The target is a putative pterin-4-alpha-carbinolamine dehydratase from Spirochaetaceae. Its binding site consists of a helical face, a neighbouring strand and the loops around them.

Target sequence: MDKLHMQQCKPCRGDEPALTQDEIELFLEQVPAWKLYQAQEGPRITRGFSFDDFSQALSFTDRVGQLAEQQGHHPRITTEWGKVEVSWWTHKISGLHTNDFIMASRTDKLYDEFSGAAS

Starting design, a 63-residue minibinder: GEEEEFLEKFLREFERLAKLAKRLIKRILKKNPNKKMKIVFEIEFEKDPDGSYPNPRMTIYFD

In silico complex, binder last:
Amino acid sequence: MDKLHMQQCKPCRGDEPALTQDEIELFLEQVPAWKLYQAQEGPRITRGFSFDDFSQALSFTDRVGQLAEQQGHHPRITTEWGKVEVSWWTHKISGLHTNDFIMASRTDKLYDEFSGAAS
Amino acid sequence: GEEEEFLEKFLREFERLAKLAKRLIKRILKKNPNKKMKIVFEIEFEKDPDGSYPNPRMTIYFD
Repeated sequence: MDKLHMQQCKPCRGDEPALTQDEIELFLEQVPAWKLYQAQEGPRITRGFSFDDFSQALSFTDRVGQLAEQQGHHPRITTEWGKVEVSWWTHKISGLHTNDFIMASRTDKLYDEFSGAAS
Repeated sequence: GEEEEFLEKFLREFERLAKLAKRLIKRILKKNPNKKMKIVFEIEFEKDPDGSYPNPRMTIYFD
């Protein structure tokens, strides 16, 4: 019952510590398709999603936007024909928070449900 | 020809990206009127090395 995609994002306080490398590695085991990326402002997690056409990529982008609005946490989204890339991080702490992994897991579930995804 | 087919497809895809951006911007700013966003559209007209034309792409940032 502690699966990430079942959890709700909580507001992140600016004074909360970012996840440690050990904590990040444990969370990544639960979202294995996501990769750690070191940006100038701190670490991010990212995943590319493939689709058969542009319409599906657009629809997925809209669904991720709806998810972000529902949870009050927003990603970087890059959309092009047949491909969407999504990155999560927490700007307030210049790093990764549990919310980022919750959103990654929810993004994965969205993809699984989308147009019978991966089948 | 081939160039005309590419241009028509490209413009249709770009228009759809712009409409999506508009919808997302309106939704987010309604709840967060002071939210800072950066939206980037990338357009290239040179063929990729494999001979295909590039697609338009859109990136949304919250920074």

Every structure and binding outcome here comes from computation, not experiment.

At the start, the binder's first helix lies across target Phe54, Leu58, Thr61, Asp62 and Glu69, while its second strand pairs with the target strand at Ile77 and Thr79. Each variant edits the working design, the best binder so far.

Would Leu20 to His with Leu24 to Gln be expected to raise or lower binding?

Result: Lower it, most likely. Helix residue Leu20 sits against target Leu58, Thr61 and Asp62, while Leu24 only grazes the site. The variant has no reliable pose, perhaps because polar side chains suit this partly greasy patch poorly.

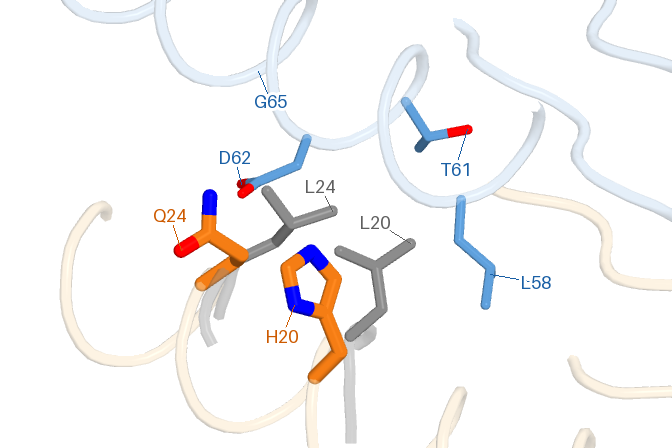
Leu20 to His and Leu24 to Gln laid onto the earlier pose, with old side chains gray, new ones orange, and target Leu58, Thr61, Asp62 and Gly65 blue. The close-ups each come from a single predicted structure, whose polar contacts are dashed; only those that persist from model to model count as bonds in the text.

Should we expect Leu20 to Met with Pro56 to Val to leave binding intact, or change it?

Result: Change it, for the worse, by prediction. Methionine keeps position 20 hydrophobic, and loop residue Pro56 hardly meets the target, yet no convincing pose emerges. Either edit could be responsible.

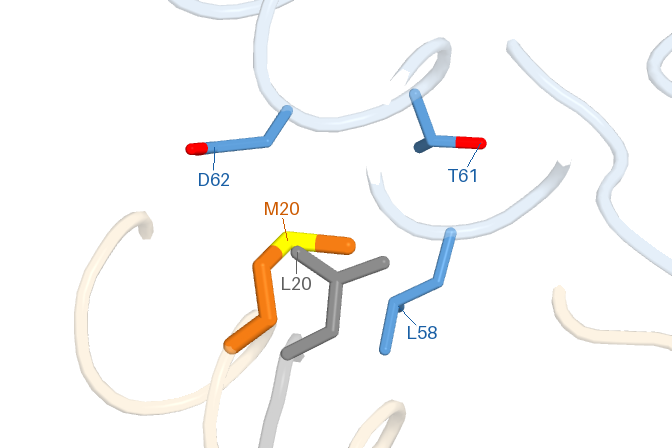
Leu20 to Met, beside target Leu58, Thr61 and Asp62.

In which direction does Arg27 to Leu push predicted binding?

Result: Upward. This helix position gives up salt bridges to target Asp62 and Glu69 and instead rests against Gln66 and Glu69, while binder Arg23 settles onto Asp62. Packing may outweigh the lost charge pairs in this setting. Leu27 joins the working design.

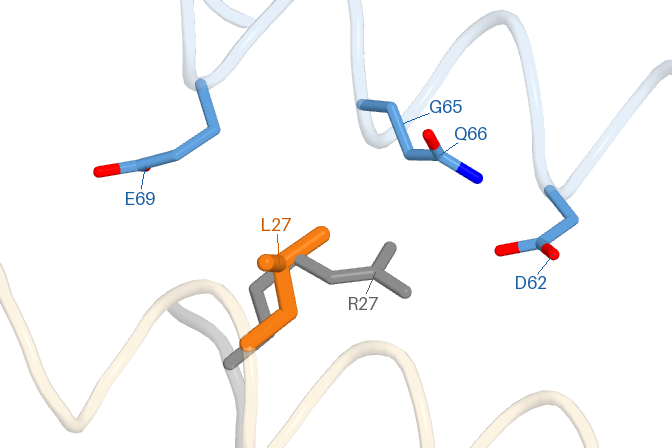
Arg27 to Leu, beside target Asp62, Gln66 and Glu69.

How do Leu24 to Met and Tyr61 to Glu change predicted affinity?

Result: They probably raise it. Met24 reaches target Gly65. On the strand, Tyr61 simply lay against target Arg76, whereas Glu61 forms a salt bridge with it and also touches Trp89. Either gain could matter, and both edits are kept.

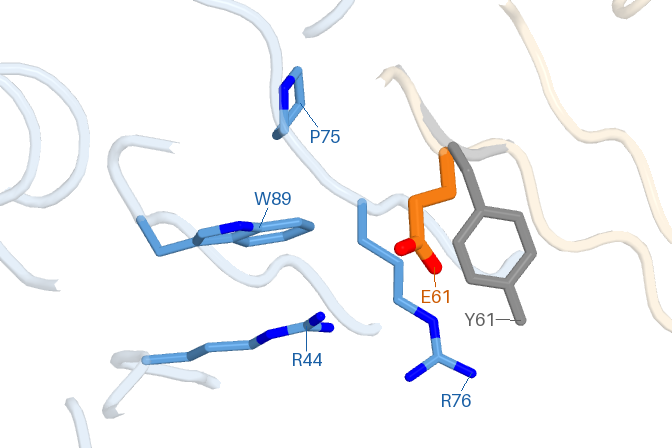
Tyr61 to Glu, beside target Arg76 and Trp89.

Would Lys31 to Ala, Met58 to Tyr and Phe62 to Lys be expected to raise or lower binding?

Result: Lower it sharply, most likely. Lys31 contacts target Glu69, Met58 pairs its backbone with target Thr79, and Phe62 covers target His74 and Pro75. With all three changed, the pose is uncertain and blame cannot be divided.

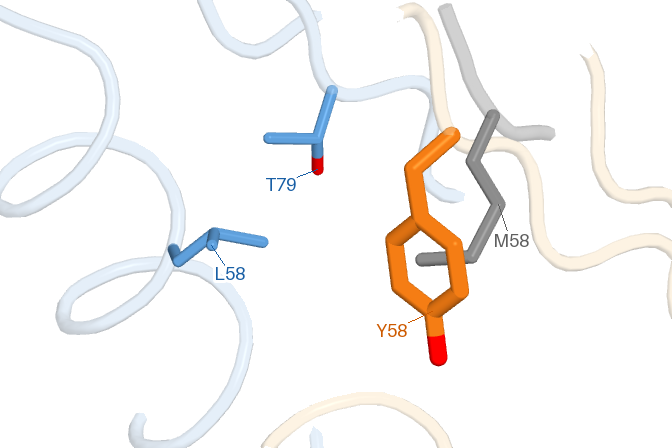
Met58 to Tyr, beside target Leu58 and Thr79.

Should we expect Ile28 to His to leave binding intact, or change it?

Result: Leave it about intact, by prediction. Helix residue Ile28 leans on target His74, and histidine adds hydrogen bonds to both His74 and Glu69. Binder Asn32 and Lys35 lose their contacts with that pair, possibly cancelling the gain. Ile28 stays.

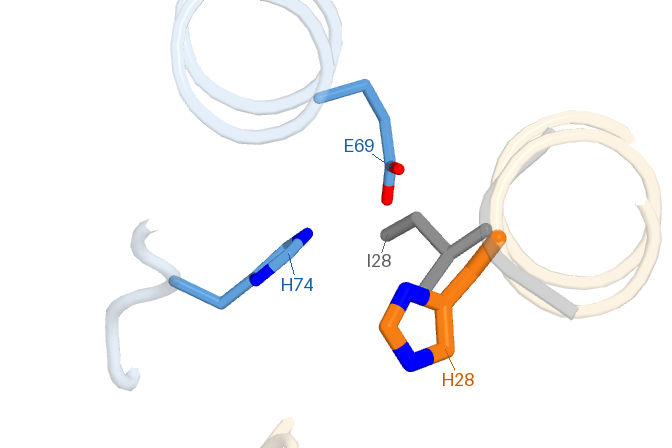
Ile28 to His, beside target Glu69 and His74.

In which direction does Pro56 to Asp push predicted binding?

Result: Downward. Both residues only brush target Thr79, Glu80 and Trp81, so direct contacts explain little. Proline's rigid ring may help shape the loop leading into the binder's pairing strand.

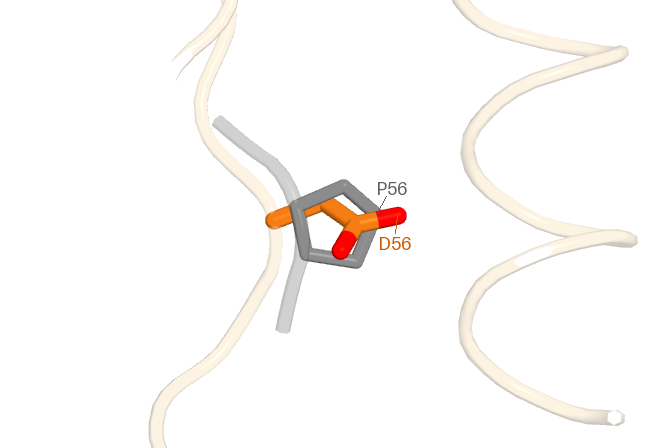
Pro56 to Asp, with no target residue close enough to draw.

How do Leu17 to Tyr and Phe62 to Leu change predicted affinity?

Result: They probably lower it a great deal. Tyr17 keeps the helix's contacts with target Phe54 and Thr79, adding Leu58 and a hydrogen bond to the Thr79 backbone. But Leu62 loses target Pro75, and binder Arg57 loses its salt bridge to Glu80. The bulkier tyrosine may crowd the interface, though it is not tested alone.

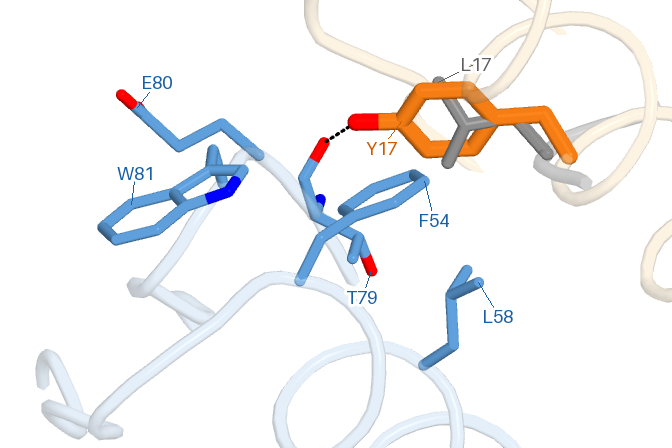
Leu17 to Tyr, beside target Phe54, Leu58 and Thr79.

Would Leu27 to Arg, Ile28 to His and Asp63 to Gln be expected to raise or lower binding?

Result: Raise it, most likely. Arg27 regains its salt bridge to target Asp62 and bonds to that residue's backbone, while keeping leucine's contacts with Gln66 and Glu69. His28 again bonds to Glu69 and His74, and terminal position 63 still just skims target His91. Since leucine won earlier and His28 alone was neutral, context seems to matter. All three edits carry forward.

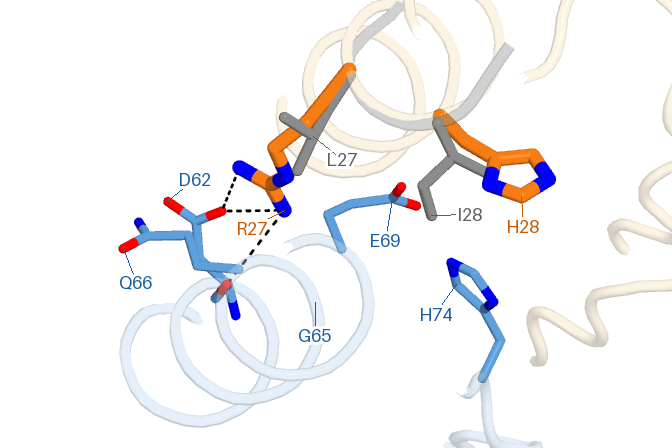
Leu27 to Arg and Ile28 to His, beside target Asp62, Gln66, Glu69 and His74.

Should we expect Arg27 to Met with Met58 to Asn to leave binding intact, or change it?

Result: Change it, for the worse, by prediction. Met27 keeps only target Gln66, dropping Asp62 and Glu69, and Asn58 loses the backbone hydrogen bond to target Thr79. Helix and strand each give up an anchor, and either loss could hurt.

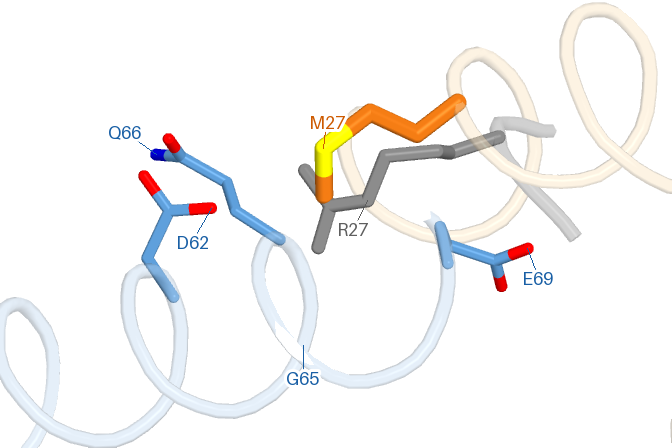
Arg27 to Met, beside target Asp62, Gln66 and Glu69.

In which direction do Glu61 to Asp, Phe62 to Leu and Gln63 to Glu push predicted binding?

Result: Nowhere much. The shorter Asp61 loses the salt bridge to target Arg76. Leu62 trades side-chain contact with target Pro75 for a backbone bond, and Glu63 engages target His74 and His91. Gains may balance losses, and the edits are not kept.

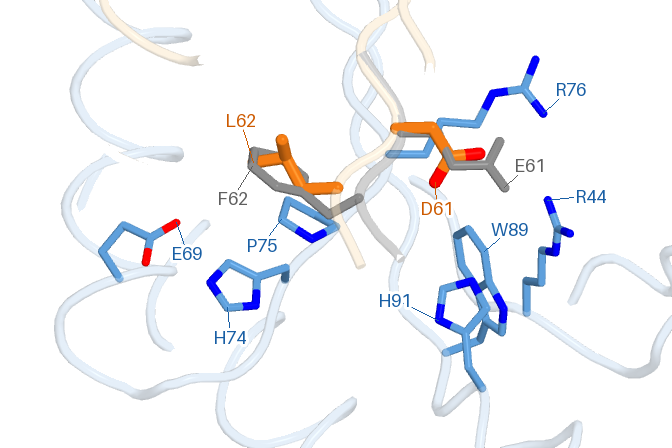
Glu61 to Asp and Phe62 to Leu, beside target His74, Pro75, Arg76 and Trp89.

How do Leu17 to Val, Met24 to Arg and Glu61 to Lys change predicted affinity?

Result: They probably lower it severely, and no dependable pose remains. Valine may underfill the space by target Phe54 and Leu58, arginine brings charge to the contact with target Thr61, and lysine puts like charges together at Arg76. Any of these could contribute.

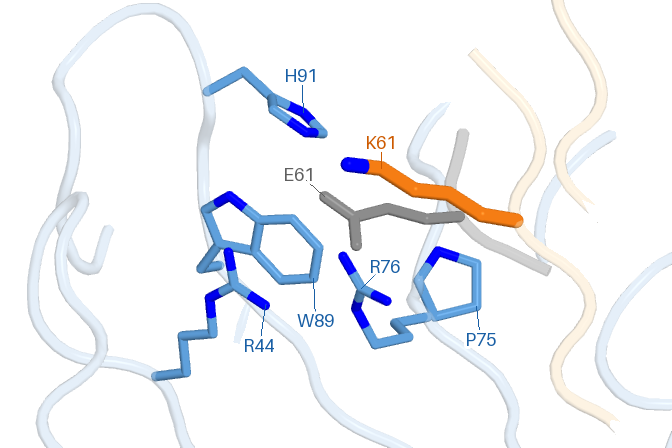
Glu61 to Lys, beside target Arg76 and Trp89.

Would Leu20 to Phe with Arg57 to Asp be expected to raise or lower binding?

Result: Lower it, most likely. Phe20 keeps leucine's target partners, but strand residue 57 lets go of target Thr78 and Glu80, and the pose shifts. Repulsion between Asp57 and Glu80 is plausible, as is crowding by the larger ring.

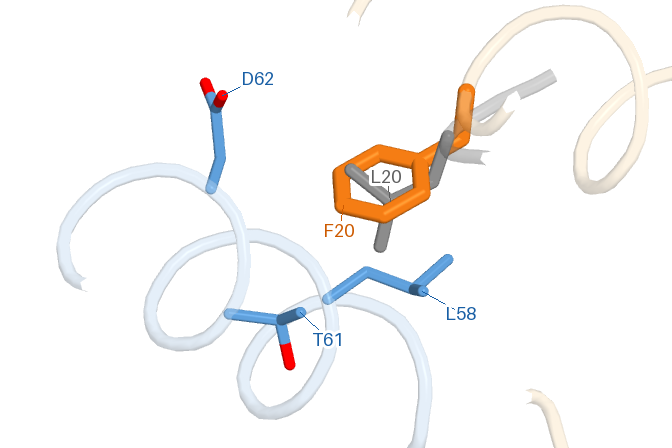
Leu20 to Phe, beside target Leu58, Thr61 and Asp62.

Should we expect Pro56 to Arg to leave binding intact, or change it?

Result: Change it, much for the worse, by prediction. Arginine hardly touches the target either, but binder Asn55 loses target Trp81 and Leu17 loses Thr79. With both charges faring poorly here, a shaping role for proline looks more plausible.

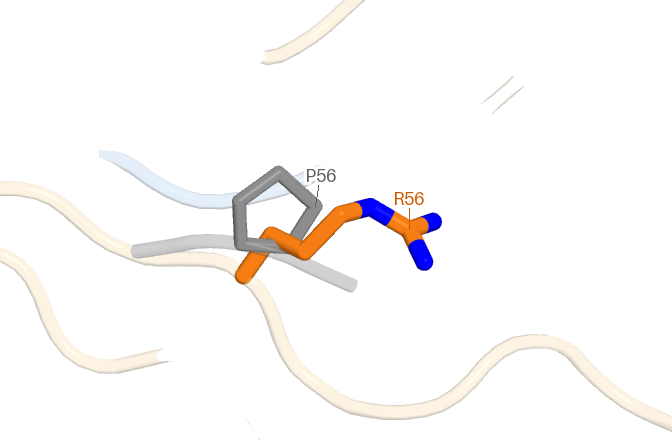
Pro56 to Arg, with no target residue close enough to draw.

In which direction does Asn32 to Lys push predicted binding?

Result: Downward. Asn32, in the loop after the helix, lightly touches target Glu69, and lysine makes no lasting contact despite its complementary charge. So small a loss hardly explains the drop.

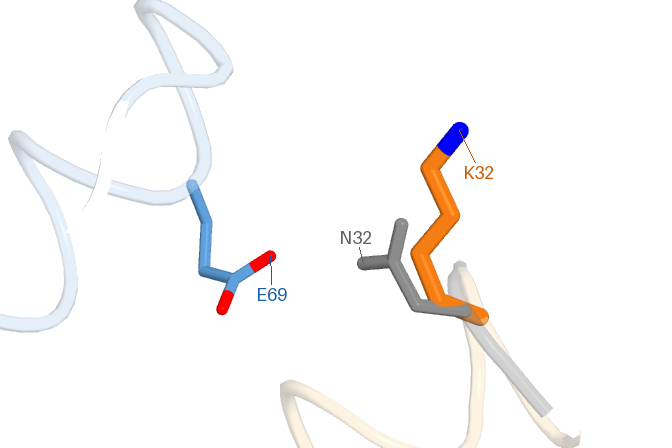
Asn32 to Lys, beside target Glu69.

How does His28 to Tyr change predicted affinity?

Result: It probably leaves it about unchanged. Tyrosine lies against target His74 without histidine's hydrogen bonds, which suggests those bonds add little overall. His28 remains.

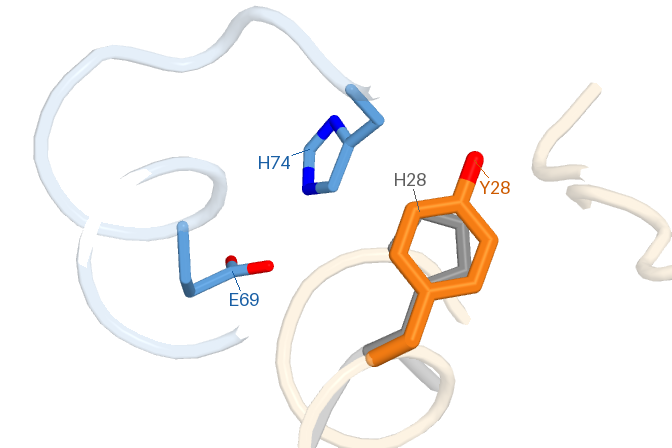
His28 to Tyr, beside target Glu69 and His74.

Would Ile60 to Val with Phe62 to Tyr be expected to raise or lower binding?

Result: Raise it, most likely. Val60 preserves the backbone pairing with target Ile77, and Tyr62 still covers His74 and Pro75. Binder Asn32 gains a bond to the target Glu69 backbone and contact with His74, though Arg27 and Lys31 lose their bonds to the target backbone. The benefit may be indirect, and both edits are adopted.

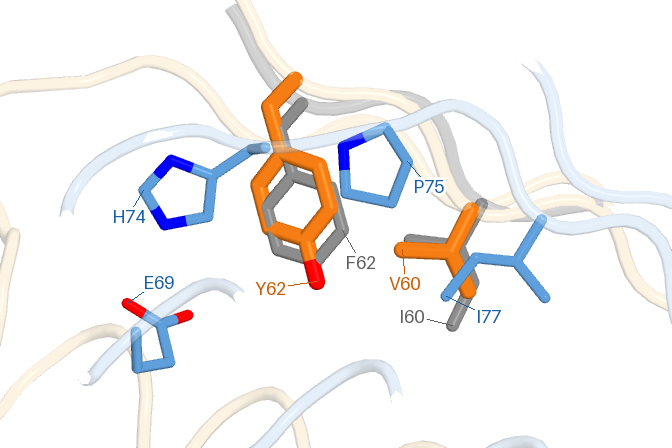
Ile60 to Val and Phe62 to Tyr, beside target His74, Pro75 and Ile77.

Should we expect Asn32 to Arg to leave binding intact, or change it?

Result: Change it, for the worse, by prediction. Arginine bonds to target His74 but forfeits asparagine's hydrogen bonds to Glu69, and binder His28 loses Glu69 too. Like lysine, it may be too long for this corner.

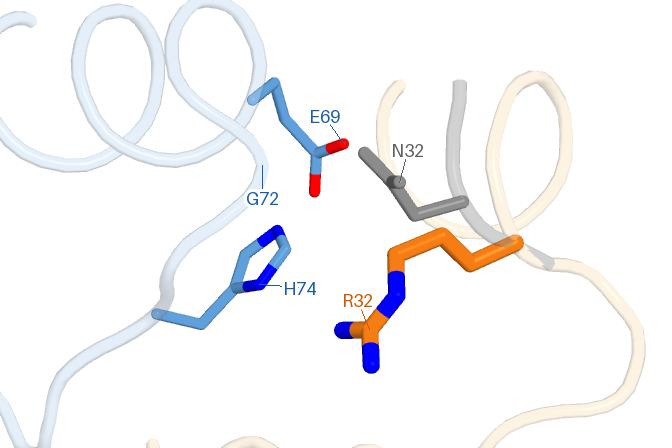
Asn32 to Arg, beside target Glu69, Gly72 and His74.

The best design overall carries Met24, His28, Val60, Glu61, Tyr62 and Gln63, with Arg27 restored. It has a confidently modelled interface and is predicted to bind far better than the start.

Final design: GEEEEFLEKFLREFERLAKLAKRMIKRHLKKNPNKKMKIVFEIEFEKDPDGSYPNPRMTVEYQ

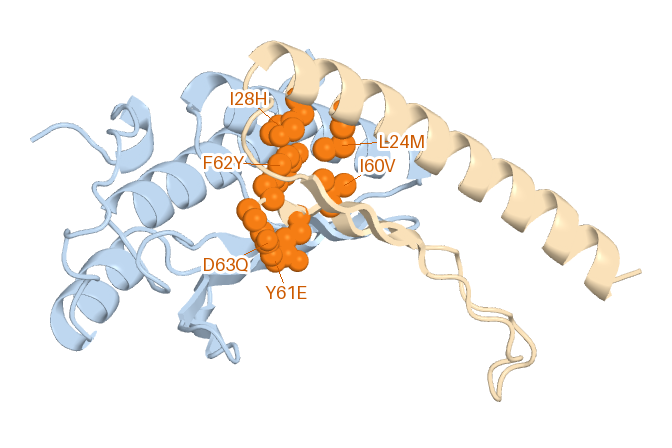
The final complex, with the target pale blue, the binder pale orange and side chains that differ from the start as orange spheres.

The predictions favor a helix with a hydrophobic middle: Leu17 against target Phe54 and Thr79, Leu20 against target Leu58, and Met24 against target Thr61. Further along, binder Arg23 and Arg27 pair with target Asp62, although leucine can also serve at 27. Position 28 accepts several side chains that reach target His74, while 32 prefers compact, polar asparagine near Glu69.

On the strand, they favor backbone pairing from binder Met58 and Val60 to target Thr79 and Ile77, with Arg57 near target Glu80, Glu61 near Arg76 and an aromatic ring at 62 over His74 and Pro75. That evidence comes from combined edits, and the final model shows Arg57 and Glu61 packing without salt bridges.

The clearest things to avoid are replacing Pro56 and putting a long, positive side chain at 32. More tentatively, the predictions discourage swapping Leu17, Leu20 or Met58, and facing target Arg76 or Glu80 with a like charge.